# Minibinder design against a Marinococcus UspA-family protein

The target is a nucleotide-binding universal stress protein of the UspA family, from Marinococcus.

Target sequence: MELYKNILIGVHPTAGVPEHVVQKGCDLAELHGANLYLASMVEEKGYGPFARYEEDVLKKAEQEATETLHTVKQKAESHGHGKLDAQLIVEHGAPTQTLLQKVVPDYQIDLVLLPQTSKNKMDRTLMGSFSEAVVRSASCDILIVDSKE

Starting binder sequence: MKEITIKIDGFKVSEAKAFDSNGKEIKITEIKQDGNILTLKLDTSSEVSAVEIEPKKDSISIEEFIRNRIEMEGFEPLKIISPNIKPKALLEKR

Backbone model:
């Protein structure tokens, strides 16, 4: 029985995501016959007296997130022995709100994969707070792929 | 009869399930938790391929659950949070 149809992997726009999380998403997508998405949420920031440059700064941030997604996809393909058939999504806005209120409904996502970093203090803060916010508010299933083996 | 141990930090277990490589549920004859050690006694000659663990209601917050470490030798830990069912830890054979 196929349980999931649309699986999304959350990817930090500059730090990426561990390869084992992508590999898990690929395995699940193959098992379920699901579409696979790699998505990054680019945070919008106010620039005060530099507001006239806001569009250019956002465009560069979106380009960097897109490059990060391509790098993640290419690394997973070289490890996974074939081409990864995944769509890449870059959106802008408040990360948790944009993921849950725009991306999840727009792409009918029924499973979101997020990494959980080890108990290493430096790694937990960056991705851990996003994961906590997502699991608190999501209307779809969330799979936390535990870290270091 | 087989016995397996799972290291669980920070929550009490209310239910557990075990499965063989064909996805068939294995009968658990005893579930015992002593501190951080969960012990399951299994009525089987088959290899265990997966274990599913549910935390006891109100024994842990969801934020603490996703941060907690769960260990079983040779198995990969995963956690699933669903809006419609209790959160679960999954241990899948590598």
């Amino acid at each position: 029985m196929e349980l999931y149809k649309n699986i999304l992997i959350g990817v930090h726009p500059t730090a990426g995501v561990p390869e084992h999380v992508v590999q898990k998403g690929c395995d699940l997508a193959e098992l379920h016959g699901a579409n696979l998405y790699l998505a990054s949420m680019v945070e919008e920031k106010g620039y005060g007296p530099f507001a006239r440059y806001e569009e250019d700064v956002l465009k560069k941030a979106e380009q960097e997130a897109t490059e990060t997604l391509h790098t993640v996809k290419q690394k997973a393909e070289s490890h996974g022995h074939g081409k990864l058939d995944a769509q890449l999504i870059v959106e802008h806005g408040a990360p948790t709100q944009t993921l849950l209120q725009k991306v999840v409904p727009d792409y009918q996502i029924d499973l979101v994969l997020l990494p959980q970093t080890s108990k290493n203090k430096m790694d937990r803060t960056l991705m851990g707070s996003f994961s906590e916010a997502v699991v608190r508010s999501a209307s779809c299933d969330i799979l936390i792929v535990d870290s270091k083996e | 009869m087989k016995e397996i141990t799972i290291k669980i930090d920070g929550f009490k277990v209310s239910e557990a399930k075990a499965f063989d490589s064909n996805g068939k549920e294995i009968k658990i004859t005893e579930i015992k938790q002593d501190g951080n050690i969960l012990t399951l006694k299994l009525d089987t000659s088959s290899e265990v391929s997966a274990v599913e663990i549910e935390p006891k209601k109100d024994s842990i917050s969801i934020e603490e659950f996703i941060r907690n470490r769960i260990e079983m030798e040779g198995f990969e830990p995963l956690k699933i949070i669903s809006p419609n069912i209790k959160p679960k830890a999954l241990l899948e054979k590598r």

Every structure here is a computed model, and every gain, loss or tie is likewise an estimate, not a measurement.

## I62Y, L78K and E92Y

In the starting binder, helix residue Ile62 rests against the target's Val135, Leu78 lies on its Lys24 and Val145, and Glu92 forms a salt bridge with its Lys24. Mutating all three is expected to hurt badly. The variant has no reliable bound model. Adding a positive charge near the target's Lys24 while removing a negative one could be responsible, but the mutations cannot be judged separately.

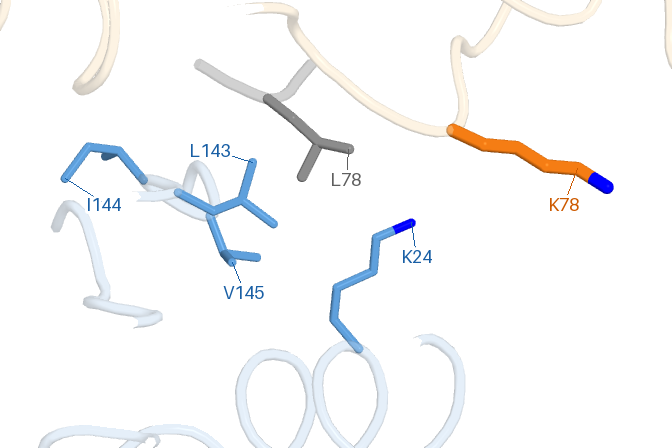
L78K laid onto the earlier pose, with the old side chain gray, the new one orange, and target residues Lys24, Leu143, Ile144 and Val145 blue. Here and below, any dashes link polar atoms that lie close in one sampled model; the description keeps to bonds found in a majority of the models.

## A50I and I80V

Binder Ala50 has no lasting target contact, and Ile80 only grazes the target's Tyr4, Asp141, Ile142 and Leu143. This pair is expected to help, and the variant replaces the starting design as the incumbent.

Ile50 reaches the target's Met1, while Val80 settles against its Asp141 and Leu143. The binder shifts: its Ile62 and Glu63 leave the target, its Phe19 meets Met1, and its Glu76 and Lys88 form salt bridges with the target's Lys24 and Asp141, respectively. The smaller valine may let the binder's strand seat better, though neither mutation is tested alone.

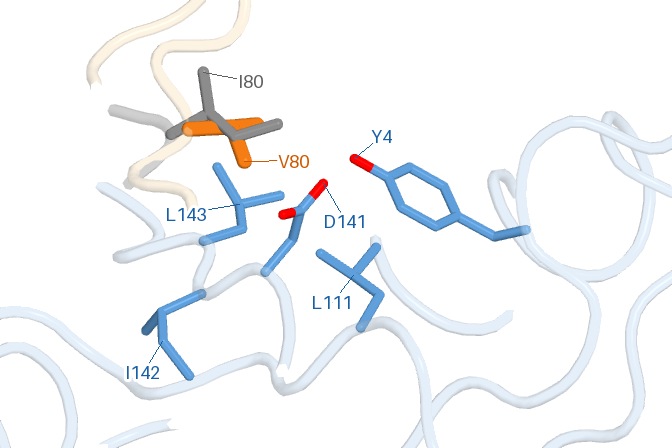
I80V beside target residues Tyr4, Asp141, Ile142 and Leu143.

## E52Q, E76Q and P83I

Binder Glu52 makes no stable contact, Glu76 pairs with the target's Lys24, and loop residue Pro83 sits on its Ser139 and Cys140. Together the mutations are expected to hurt severely, and no dependable complex emerges. Losing the charge pair or the proline's rigid backbone could each contribute.

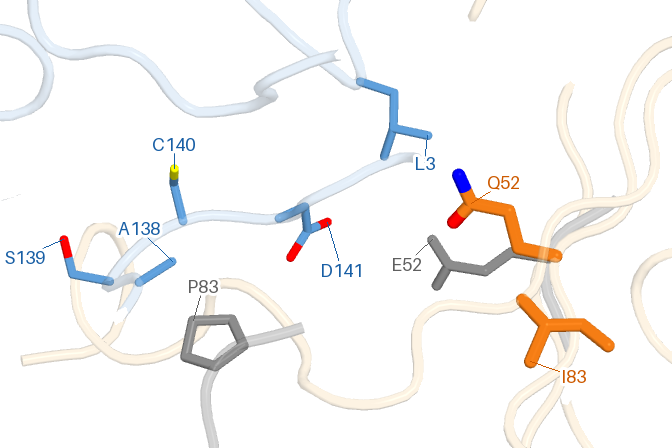
P83I and E52Q on the earlier pose, with target residues including Leu3, Ser139 and Cys140.

## L90E

Binder Leu90, on a strand, lies against the target's Tyr4. Glutamate here is expected to hurt greatly, leaving the binder's placement uncertain. A carboxylate is costly to remove from water, so it probably suits this aromatic contact poorly.

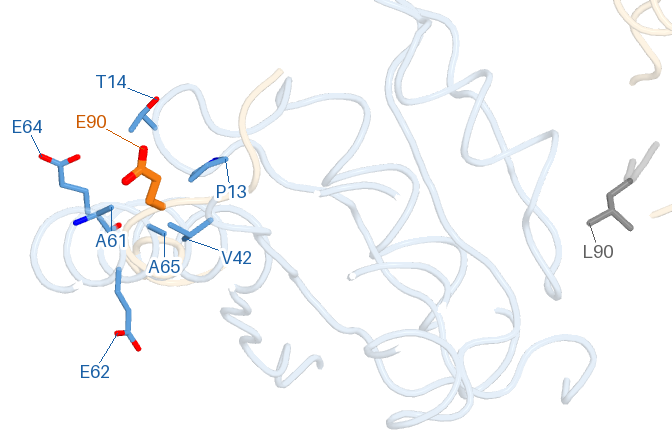
L90E overlaid on the earlier pose, with target residues including Pro13, Thr14 and Val42.

## I62K

In the incumbent, binder Ile62 no longer keeps a contact with the target. Changing it to lysine is expected to hurt a great deal, with no convincing docked structure. Interface contacts do not explain this; the isoleucine may help hold the binder's own helix in place.

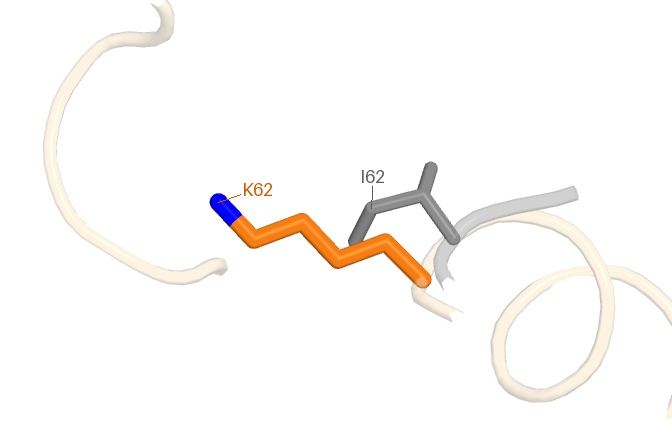
I62K on the earlier pose, with no target residue near enough to draw.

## I50A, V80I and E92L

Binder Ile50 touches the target's Met1, Val80 its Asp141 and Leu143, and Glu92 lies on its Leu31 while hydrogen bonding to its His32. This variant, which restores two starting residues and puts leucine at 92, is expected to hurt.

Ala50 and Leu92 hold no contacts, and Ile80 only skims the target. The binder's helix regains its starting contacts through Ile62 and Glu63, while its Phe19, Lys88 and Leu90 lose theirs. This suggests that positions 50 and 80 help set the pose, although E92L may share in the loss.

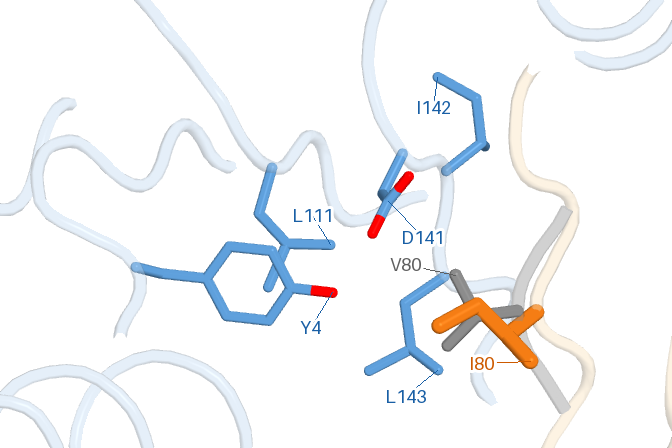
V80I near target residues Tyr4, Asp141, Ile142 and Leu143.

## N22Y, I50V and L90M

Binder Asn22 lacks a regular partner, whereas Ile50 and Leu90 meet the target's Met1 and Tyr4. The combination is expected to hurt heavily and yields no trustworthy pose. Both contact positions stay hydrophobic, so shape may matter, or the new loop tyrosine may be at fault.

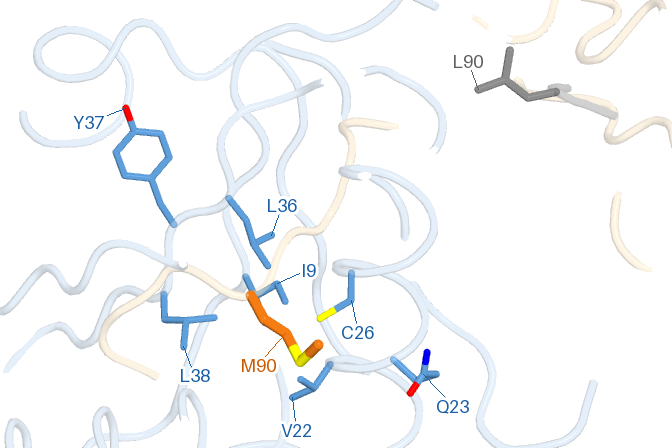
L90M placed on the earlier pose, with target residues including Val22, Cys26 and Leu36.

## V80A

Binder Val80 nestles against the target's Asp141 and Leu143. Trimming it to alanine is expected to hurt. Ala80 merely brushes the target's Ile142 and Leu143, and the binder docks differently. Alanine seems too small to fill this spot, while the starting isoleucine may be too bulky to seat well.

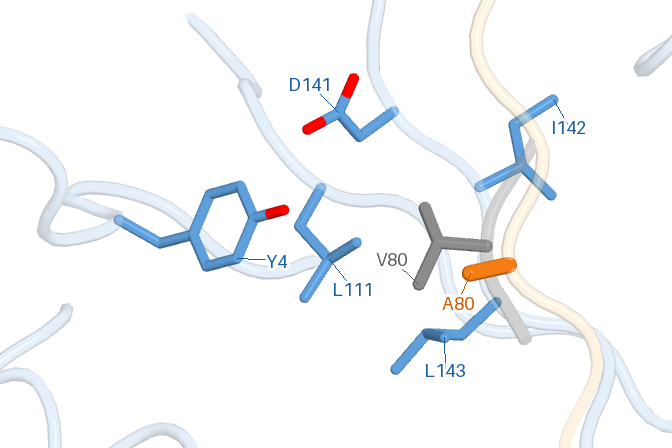
V80A with target residues Tyr4, Asp141, Ile142 and Leu143.

## I66L

Binder Ile66, in the helix, has no sustained target contact in the incumbent. The swap to leucine is expected to help, and this variant becomes the incumbent. Leu66 makes no lasting contact either, so the interface offers no explanation. Leucine generally favors helices more than isoleucine does and may steady the binder.

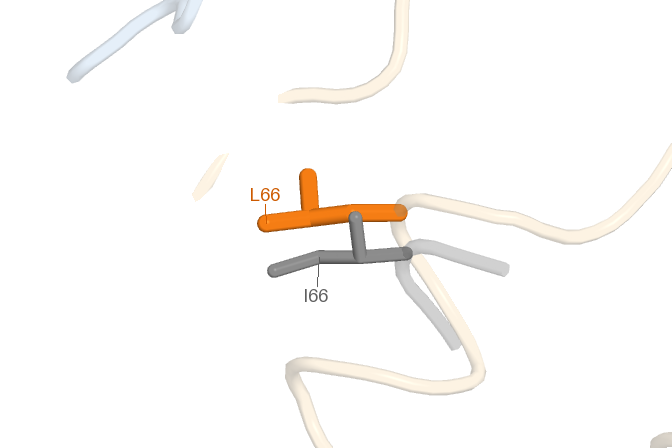
I66L, with no target residue within drawing range.

## L90Q

Binder Leu90, still resting on the target's Tyr4, now becomes glutamine. This is expected to hurt sharply, and the bound arrangement is unreliable. Glutamine is neutral, so the earlier loss with glutamate probably reflects polarity as well as charge.

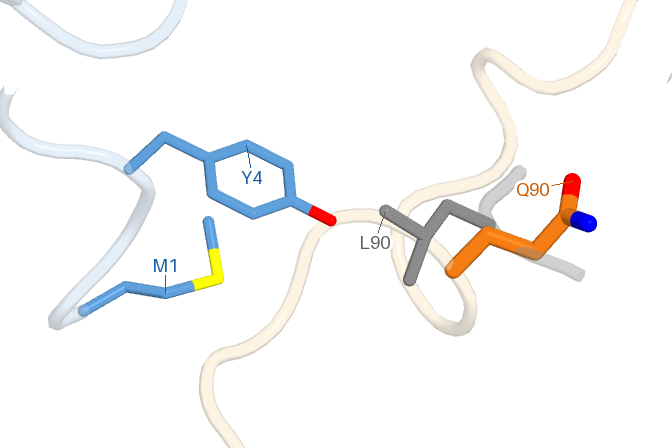
L90Q beside target residues Met1 and Tyr4.

## E52M, R67N and A89Y

None of the binder's Glu52, Arg67 and Ala89 keeps a contact with the target. The three mutations are expected to help, and all are carried forward in the new incumbent.

Met52 lies against the target's Met1, Asn67 just grazes its Lys121 and Arg124, and Tyr89 has no stable partner. Binder Lys17, Phe19 and Ile50 also pick up the target's Met1, Leu3 and Leu31, respectively. A flexible, nonpolar methionine plausibly suits the target's hydrophobic N-terminus, and removing arginine may ease repulsion from its basic loop. The credit cannot be divided among the three.

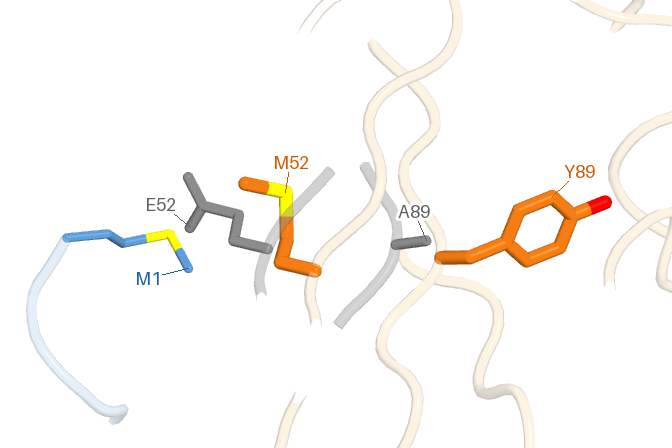
E52M and A89Y, shown with the target's Met1.

## G23V and L90W

Binder Gly23 lightly touches the target's Leu3, and Leu90 now only brushes its Tyr4. These mutations are expected to make little difference, so the incumbent stays.

Val23 meets the target's Leu3 and Leu31, Trp90 covers its Met1 and Leu3, and binder Leu66 reaches its Met127. However, binder Met52 and Glu92 lose their packing, and Lys88 loses its salt bridge. The gains and losses appear to cancel.

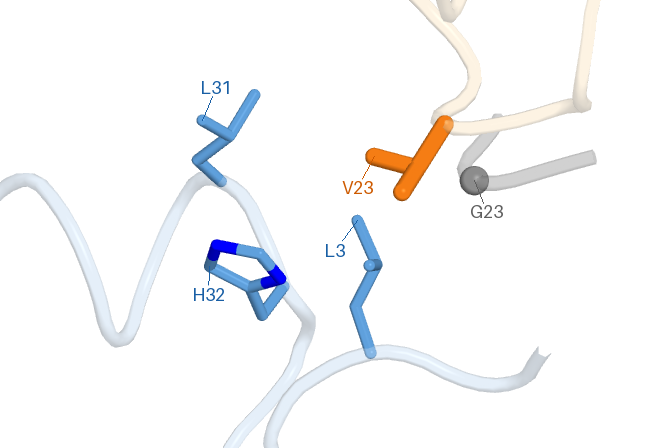
G23V near target residues Leu3, Leu31 and His32.

## L90E in the current incumbent

Glutamate is tried again at binder position 90, where leucine has only a glancing contact with the target's Tyr4. Once more it is expected to hurt badly, with no credible complex. So light a contact hardly explains the loss; Leu90 may also support the binder's own fold.

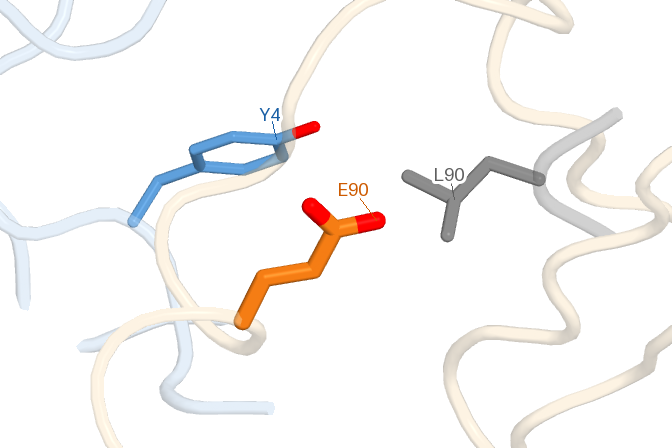
L90E superimposed on the earlier pose beside the target's Tyr4.

## K17V, I85M and L90Q

Binder Lys17 leans on the target's Met1, while Ile85 and Leu90 skim its Val135 and Tyr4. The variant is expected to hurt greatly and finds no dependable placement. L90Q alone caused a large loss earlier and could account for this one, leaving the other two mutations unjudged.

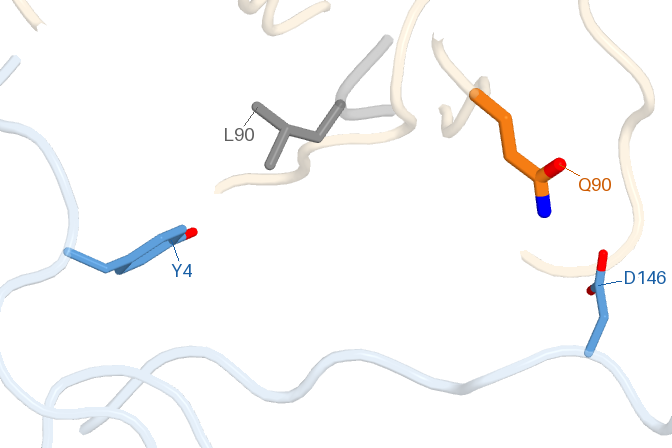
L90Q on the earlier pose, with target residues Tyr4 and Asp146.

## N67Y, E76W and P83I

Binder Asn67 grazes the target's Lys121 and Arg124, Glu76 pairs with its Lys24, and Pro83 rests on its Ser139 and Cys140. Replacing all three is expected to hurt severely, and the docking is uncertain. Both variants that remove Glu76 and Pro83 fare badly, suggesting that at least one of the two matters.

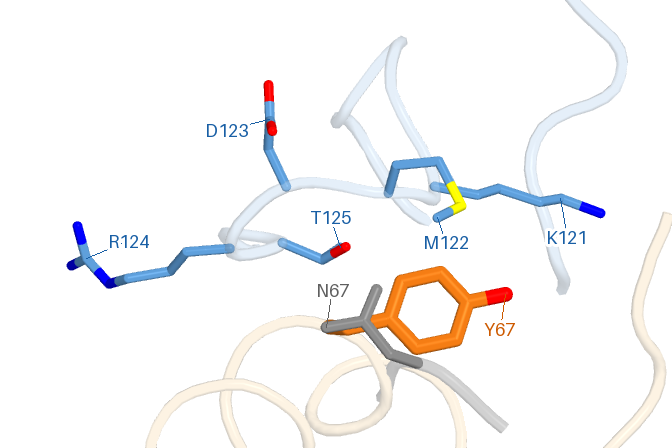
N67Y overlaid on the earlier pose, with target residues Lys121 through Thr125.

## K79Y and I85G

Binder Lys79 lightly contacts the target's strand from Ile142 to Ile144, and Ile85 brushes its Val135. This pair is expected to hurt. Tyr79 stacks against the target's Arg124, but Gly85 has no persistent contact. Glycine may loosen the binder's strand enough to outweigh the new packing, though the tyrosine could also contribute to the loss.

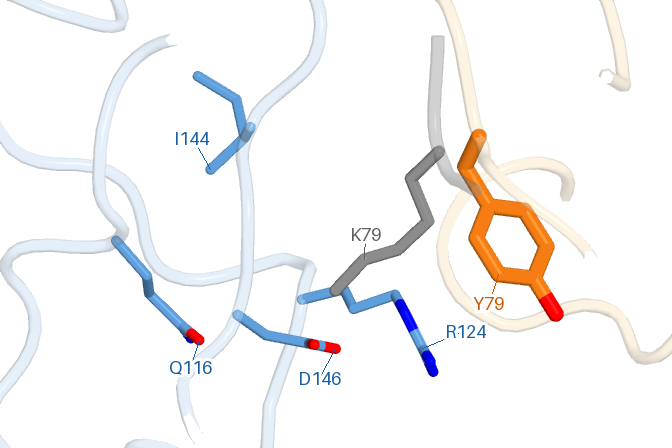
K79Y with target residues Gln116, Arg124, Ile144 and Asp146.

## K88E and E92Y

Binder Lys88 forms a salt bridge with the target's Asp141, and Glu92 lies on its Leu31. The two mutations are expected to hurt heavily.

Glu88 loses the contact, while Tyr92 packs against the target's Leu31 and His32 and hydrogen bonds to the latter. The pose shifts, binder Lys17 and Phe19 disengage, and Ile50 moves from the target's Leu31 to its Met1. Reversing the charge opposite Asp141 is a likely cause, although the tyrosine might also displace the binder.

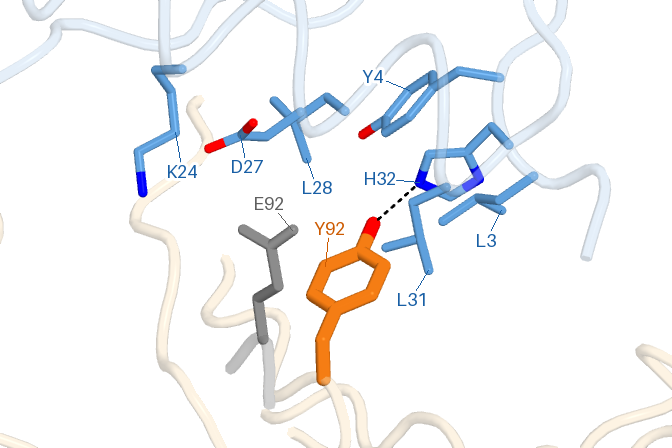
E92Y with target residues including Leu28, Leu31 and His32.

## Final design

The best design overall carries A50I, I80V, I66L, E52M, R67N and A89Y. It is predicted to bind far better than the starting design, with a confidently modelled interface.

Final binder sequence: MKEITIKIDGFKVSEAKAFDSNGKEIKITEIKQDGNILTLKLDTSSEVSIVMIEPKKDSISIEEFLNNRIEMEGFEPLKVISPNIKPKYLLEKR

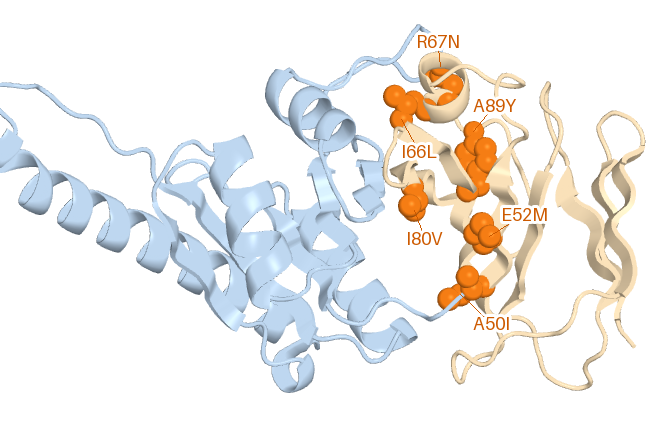
The final complex, with the target pale blue, the binder pale orange, and side chains that differ from the start as orange spheres.

## What this target wants

The predictions favor a binder strand paired with the target's strand around Ile142. Binder Ile81 makes the backbone hydrogen bonding and rests on the target's Val135. Beside it, Leu78 covers the target's Lys24, Leu28 and Leu143, and Pro83 meets its Ser139 and Cys140. Position 80, against the target's Asp141 and Leu143, does best with a mid-sized nonpolar side chain, valine.

The favored design also covers the target's N-terminus and neighboring helix with nonpolar surface. Binder Met52 and Lys17 lie on Met1, Phe19 on Leu3, Ile50 on Leu31 and His32, and Glu92 on Leu31. Complementary polar groups complete the site: binder Glu76 faces the target's Lys24, while binder Lys88 and Ser82 engage its Asp141.

The models argue against glutamate or glutamine at binder position 90, lysine at 62 and alanine at 80. Changing Glu76 and Pro83 or reversing the charge at 88 also looks risky, though these appear only in combined mutations. Added bulk can trade away existing contacts, and residues with little or no target contact, such as binder Ile62 and Leu66, can still change the predicted binding.